Student: The target is a bacterial DUF192 domain-containing protein: MRIRQHSRSFILLLAVGLLACSGCREHKTAQPSPAASVESRPGRTAVTIGPARLWVEVVDDEPSRAQGLMFRRELPDDEGMLFVFERPQPLSFWMRNTYLPLDIAFLTDELRVLNIEAMRPLDEGPRYRSRGLARYAVETNQGWFKRNGVKPGDTLSFR

The starting minibinder is: MTEEEKLFKLFDKALDFIEEKTGGDDLMPSGFDSEDDYVSFYFYSFDGKRYIVKVPKSEVEEE

Predicted complex (target, then binder):
């Protein structure tokens, strides 16, 4: 009967294999990169806003913030732009040279949504204001916040 | 009135002024500094120019 050859040998191998082989101790792979298991999109950062996810292009200096989404012809429905300022302040945004219908959310230093405004393409003058000191703003295709259940008081987090 | 509410009223004054003087062309807020008697609001235009608008705190009522 060949049952003995399986029970003794395999039990010992299993015990040794788990402890000896598991690069757990030196399988530095424990490491790695979060990107290995996470969806990525070049040039975009994934964020969660309230119940919804968005891929954002991040603009964090004066020239890039001032350009924003000007002249863009298309914006995928799951993409947007995250504006990052150096400190909380009153914000006002324009739609000059901006052809896309957009919505904007203004966020506090704690990444909490203050207010959400619908913006008209090519609007003259500053009309779109934060309703509190804002350090961040997020632009999306018009209607995206409503369609995705994002409301004032919701928070933004990075994945 | 809170200090934040006052700051926003002063910011509105700065916006009205800079829009009148420049035509409101592509000006992004770029910070502010509060002094004893006025607030300086900074703006950056898409063409690379920087502006400072100084608004006296007396432009809004004190609390």
């Amino acid at each position: 009967m060949r049952i003995r050859q399986h029970s003794r040998s395999f039990i010992l191998l299993l015990a040794v294999g788990l402890l000896a082989c598991s690069g757990c101790r030196e399988h530095k792979t424990a490491q790695p990169s979060p990107a290995a298991s996470v969806e990525s999109r070049p040039g975009r950062t994934a964020v969660t806003i309230g119940p919804a996810r968005l891929w954002v292009e991040v603009v964090d200096d004066e020239p890039s913030r001032a350009q924003g989404l000007m002249f863009r012809r298309e914006l995928p429905d799951d993409e947007g732009m995250l504006f990052v300022f150096e400190r909380p302040q009153p914000l006002s945004f324009w739609m000059r040279n901006t052809y896309l219908p957009l919505d904007i959310a203004f966020l506090t230093d704690e990444l909490r949504v203050l207010n959400i405004e619908a913006m008209r393409p090519l609007d003259e003058g500053p009309r779109y204001r934060s309703r509190g000191l804002a350090r961040y703003a997020v632009e999306t295709n018009q209607g995206w916040f409503k369609r995705n259940g994002v409301k004032p008081g919701d928070t933004l987090s990075f994945r | 009135m809170t200090e934040e509410e006052k700051l926003f009223k002063l910011f509105d004054k700065a916006l009205d002024f800079i829009e009148e003087k420049t035509g409101g062309d592509d000006l992004m807020p770029s910070g502010f500094d509060s002094e004893d008697d006025y607030v300086s609001f900074y703006f950056y235009s898409f063409d690379g120019k920087r502006y400072i608008v100084k608004v006296p705190k007396s432009e809004v009522e004190e609390e």

Tutor: All structures and binding changes here are computed predictions, not measurements.

Student: In the binder, Asp25Tyr+Phe32Tyr replaces a salt bridge to target Arg96 and a ring against target Arg87, Gln89 and Pro90. True or false: mutant and start bind about equally?

Tutor: True, as predicted, so the start remains the current lead. The binder shifts, with Tyr25 meeting target Trp94 and Tyr32 losing target Pro90, so gains and losses may cancel.

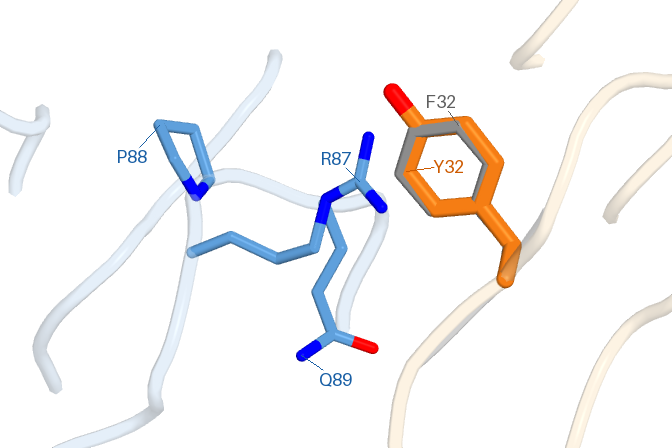
Phe32Tyr (old side chain gray, new orange) beside target Arg87, Pro88 and Gln89 (blue). The close-ups each come from a single predicted structure, whose polar contacts are dashed; some don't hold up in repeat predictions, and the text doesn't count them.

Student: Phe11 touches target Pro90, Leu91, Ser92 and Arg129, and Tyr44 touches target Glu62, Pro63 and Ala66. Should Phe11Ile+Tyr44Leu be avoided?

Tutor: Yes, predicted binding drops sharply, and the binder cannot be placed reliably. Smaller side chains may not cover what the rings did.

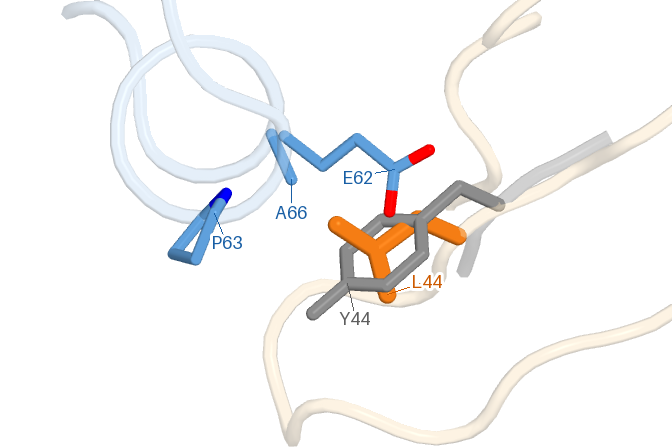
Tyr44Leu beside target Glu62, Pro63 and Ala66.

Student: Asp25Tyr+Ser30His+Arg50Ile alters the bridge to target Arg96, plus a hydrogen bond and a bridge to target Glu62. Beneficial, detrimental or neutral?

Tutor: Strongly detrimental in the prediction. Tyr25 meets target Arg127 and His30 still bonds to target Glu62, but Ile50 finds no lasting partner. Losing both bridges probably hurts.

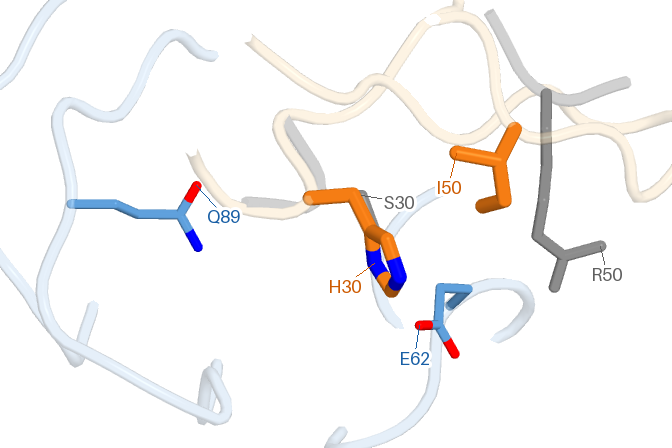
Ser30His+Arg50Ile with target Glu62 and Gln89.

Student: Asp26 touches target Arg96, Phe32 lies against target Arg87, Gln89 and Pro90, and Ser58 has no regular partner. Does Asp26Gln+Phe32Tyr+Ser58Lys bind about like the current lead?

Tutor: No, it is predicted to bind better and becomes the current lead. Gln26 adds target Trp94, Tyr32 keeps the old contacts, and Lys58 stays free. Glutamine's longer reach may help, though its effect isn't isolated.

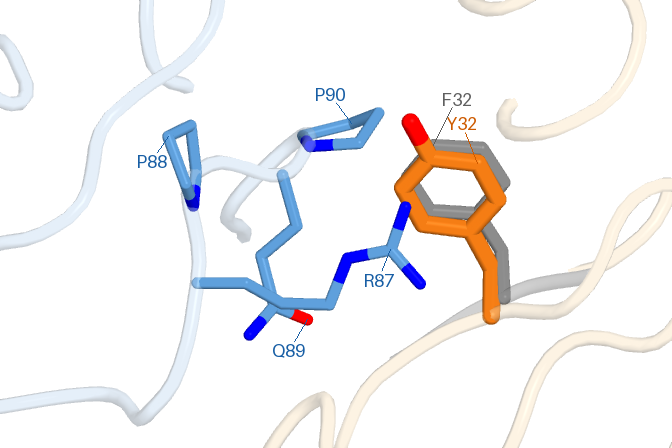
Phe32Tyr beside target Arg87, Gln89 and Pro90.

Student: Asp12 pairs with target Arg129, and Leu15 rests on target Ser92 and Arg127. Should I avoid Asp12Gln+Leu15Trp?

Tutor: Yes, modelled binding falls steeply. Gln12 hydrogen-bonds to target Arg129 and Trp15 adds target Trp94, but the binder moves and Phe11 loses target Leu91. The bulky tryptophan may displace the helix.

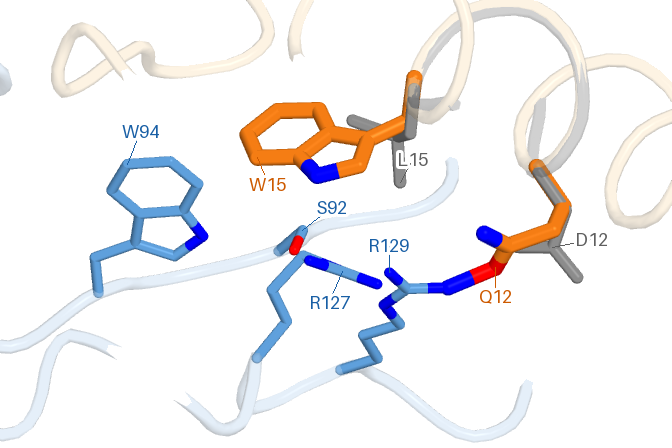
Asp12Gln+Leu15Trp with target Ser92, Trp94, Arg127 and Arg129.

Student: Gly24's backbone bonds to target Arg96, and Pro29 sits against target Leu91 and Ser92. How would you label Gly24Trp+Pro29Thr?

Tutor: Very detrimental to predicted binding. Trp24 adds target Trp94, but Thr29 only grazes the surface and Met28 loses target Phe85. Proline's rigidity may hold this strand in position.

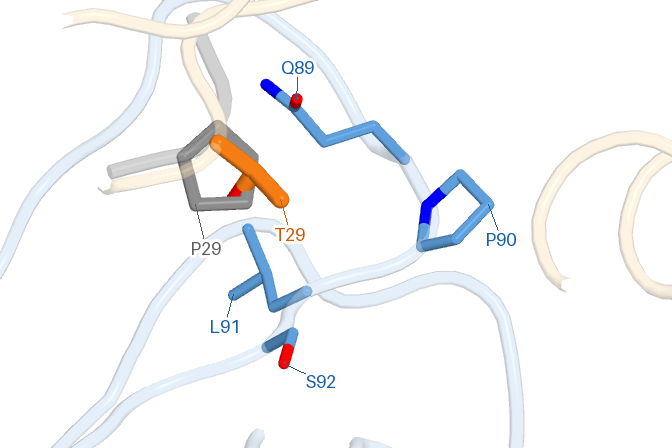
Pro29Thr beside target Pro90, Leu91 and Ser92.

Student: Asp12Asn+Arg50Leu removes the charges paired with target Arg129 and Glu62. True or false: binding stays about level?

Tutor: False; expect far weaker binding. The binder repositions, Asn12 hydrogen-bonds to target Arg129, and Leu50 meets target Ala15. The lost bridge to Glu62 may have been an anchor.

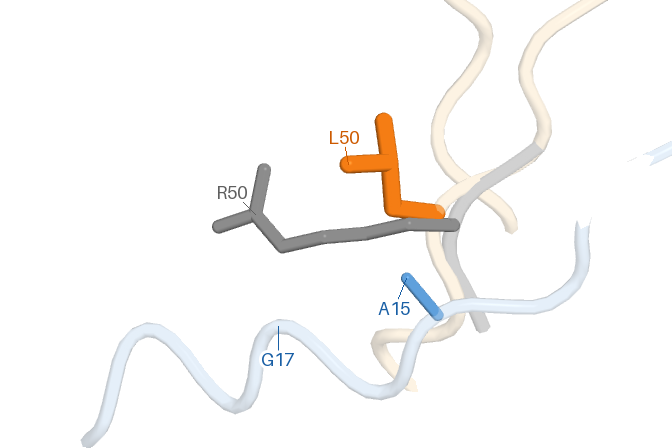
Arg50Leu with target Ala15 and Gly17.

Student: Phe8 covers target Pro90, Gly132 and Leu133, while Leu27 brushes target Ser92 and Trp94. Is Phe8Leu+Leu27Pro one to avoid?

Tutor: No, it boosts predicted binding and becomes the current lead. Leu8 keeps target Pro90 and Gly132, and Pro27 settles against target Trp94, perhaps stiffening the binder's loop.

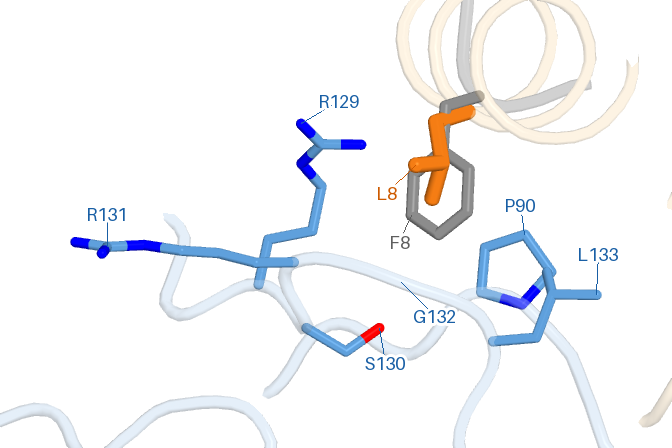
Phe8Leu beside target Pro90, Gly132 and Leu133.

Student: Asp12 pairs with target Arg129, Pro27 touches target Trp94, and Tyr32 meets target Arg87, Gln89 and Pro90. Which label fits Asp12Trp+Pro27Ile+Tyr32Lys?

Tutor: Severely detrimental, as computed. No dependable arrangement emerges, so contacts cannot explain it.

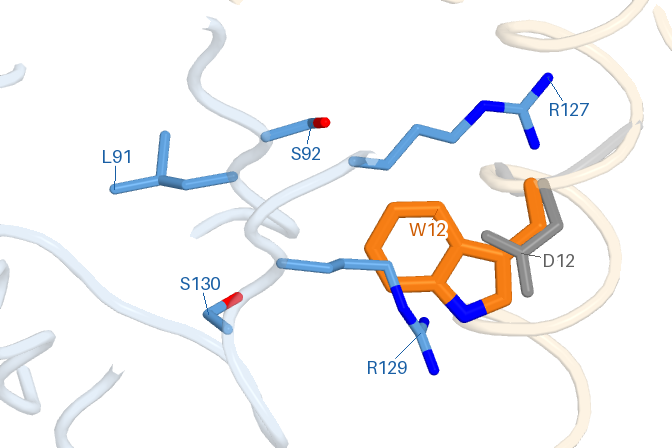
Asp12Trp overlaid near target Ser92, Arg127 and Arg129.

Student: Met28 contacts target Arg65, Ala66, Phe85 and Phe93, Ser30 bonds to target Glu62, and Phe46 covers target Gln67, Met70 and Phe71. Does Met28Ile+Ser30Asn+Phe46Val match the current lead?

Tutor: No, its predicted binding is worse. Asn30 keeps the bond, but Ile28 reaches only target Ala66, which Val46 merely skims. Shorter side chains probably leave this hydrophobic patch underfilled.

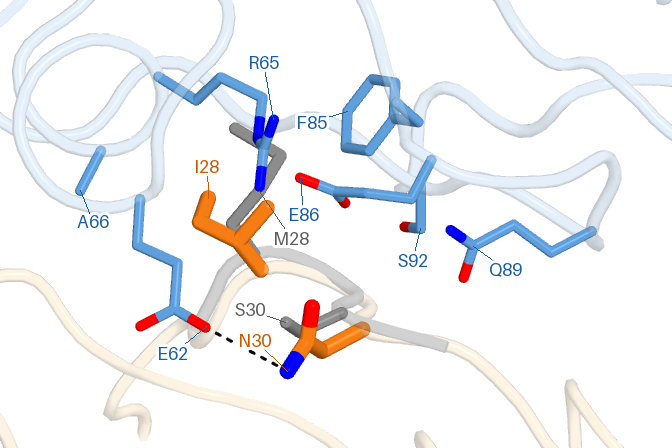
Met28Ile+Ser30Asn with target Glu62, Arg65, Ala66 and Phe85.

Student: Phe11 lies on target Pro90, Leu91 and Ser92, and Asp25 pairs with target Arg96. Should Phe11Asn+Asp25Phe be avoided?

Tutor: Yes, computed binding drops. Phe25 leans on target Arg96, while Asn11 retains only target Pro90, suggesting that a small polar group cannot replace the ring.

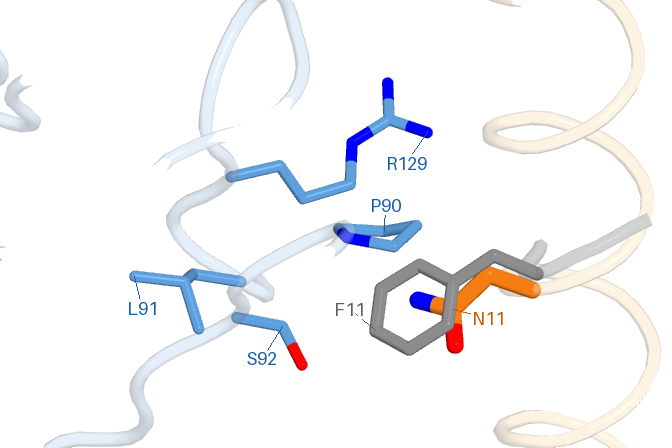
Phe11Asn beside target Pro90, Leu91 and Ser92.

Student: Asp12Val+Asp16Pro replaces helix residues bridging to target Arg129 and Arg127. Beneficial, detrimental or neutral?

Tutor: Neutral in the prediction, so the current lead stays. Val12 still touches target Arg129, and Pro16 has no stable contact. These bridges seem dispensable, though the contacts don't explain why the helix tolerates proline.

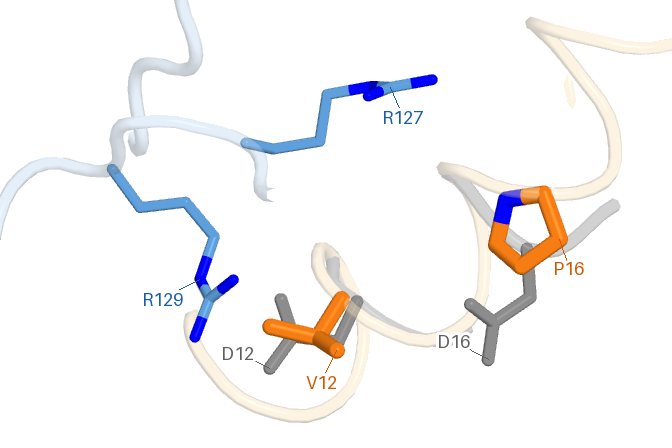
Asp12Val+Asp16Pro with target Arg127 and Arg129.

Student: Asp25 pairs with target Arg96, and Gly31's backbone bonds to target Gln89. True or false: Asp25Tyr+Gly31Ser leaves binding about equal?

Tutor: False; predicted binding improves, making this the current lead. Tyr25 lies against target Trp94 and Arg96. Ser31 makes only glancing contact, but Ser30 gains a backbone bond to target Gln89, and Gln26 bonds to target Pro126's backbone. Earlier mutants with Tyr25 didn't improve, so context probably matters.

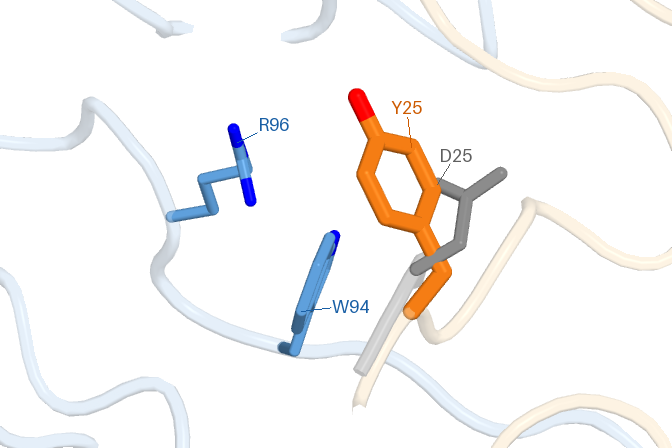
Asp25Tyr beside target Trp94 and Arg96.

Student: Phe11 and Pro29 both touch target Leu91, with Phe11 also on target Pro90 and Ser92. Should I avoid Phe11Tyr+Pro29Thr?

Tutor: Yes, modelled binding is much weaker. Both keep their contacts and Tyr11 bonds to target Ser92's backbone, but Tyr25 leaves target Trp94, and Gln26 loses bonds to target Trp94 and Pro126. Both Pro29Thr mutants fare badly, suggesting that proline organizes its neighbors.

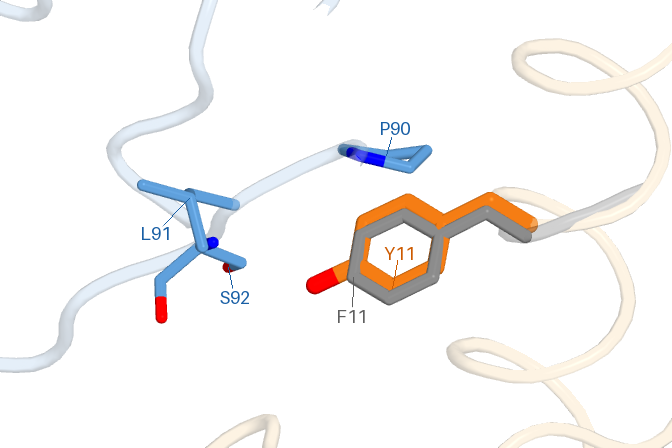
Phe11Tyr beside target Pro90, Leu91 and Ser92.

Student: Glu4 touches target Leu133, Glu19 pairs with target Arg127, and Ser31 grazes target Arg87 and Gln89. Your label for Glu4Arg+Glu19Arg+Ser31Ile?

Tutor: Highly detrimental to predicted binding, with no trustworthy placement. The added arginines may be repelled by this arginine-rich surface.

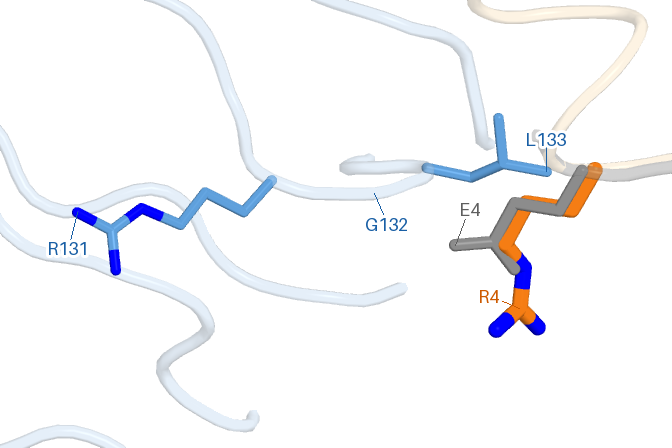
Glu4Arg near target Arg131, Gly132 and Leu133.

Student: Tyr25 rests on target Trp94 and Arg96, and Arg50 pairs with target Glu62. True or false: Tyr25Met+Arg50Lys binds about like the current lead?

Tutor: True, as modelled, and it isn't carried forward. Met25 keeps target Trp94 and Lys50 keeps the bridge, so either positive side chain may serve.

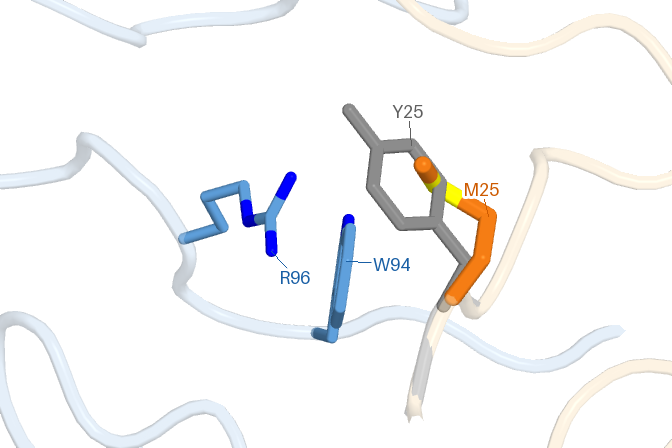
Tyr25Met beside target Trp94 and Arg96.

Student: Which design is best overall?

Tutor: The one carrying Phe8Leu+Asp25Tyr+Asp26Gln+Leu27Pro+Gly31Ser+Phe32Tyr+Ser58Lys, with a confidently modelled interface and far better predicted binding than the start: MTEEEKLLKLFDKALDFIEEKTGGYQPMPSSYDSEDDYVSFYFYSFDGKRYIVKVPKKEVEEE

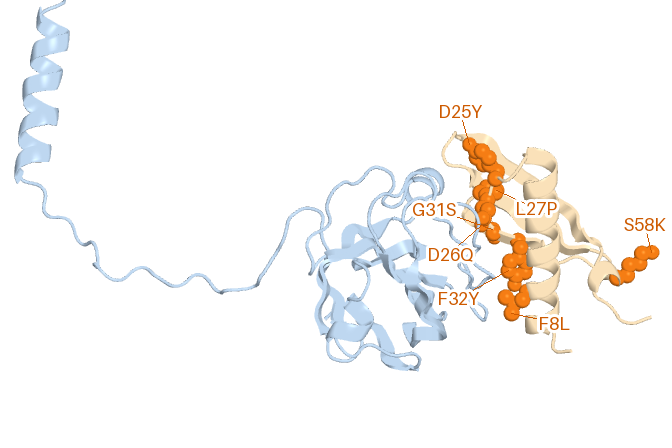
The final complex, with the target pale blue, the binder pale orange and changed side chains as orange spheres.

Student: What does this target want from a binder?

Tutor: Since changes come in groups, individual roles are inferred. The predictions favor a binder with Phe11 and Pro29 against the target loop around Leu91, a long hydrophobic Met28 reaching target Phe85 and Phe93, and aromatic rings at 44 and 46 along target Glu62 to Phe71. They also favor a positive charge at 50 for target Glu62, Tyr32 beside target Arg87, and a loop engaging target Trp94, with tyrosine or methionine at 25 followed by Gln26 and Pro27.

The binder's bridges from Asp12 and Asp16 look optional. The predictions argue against replacing its Phe11 or Pro29, shortening 28, 44 or 46, neutralizing 50, putting tryptophan at 15, or adding arginines to the helix facing the target's own.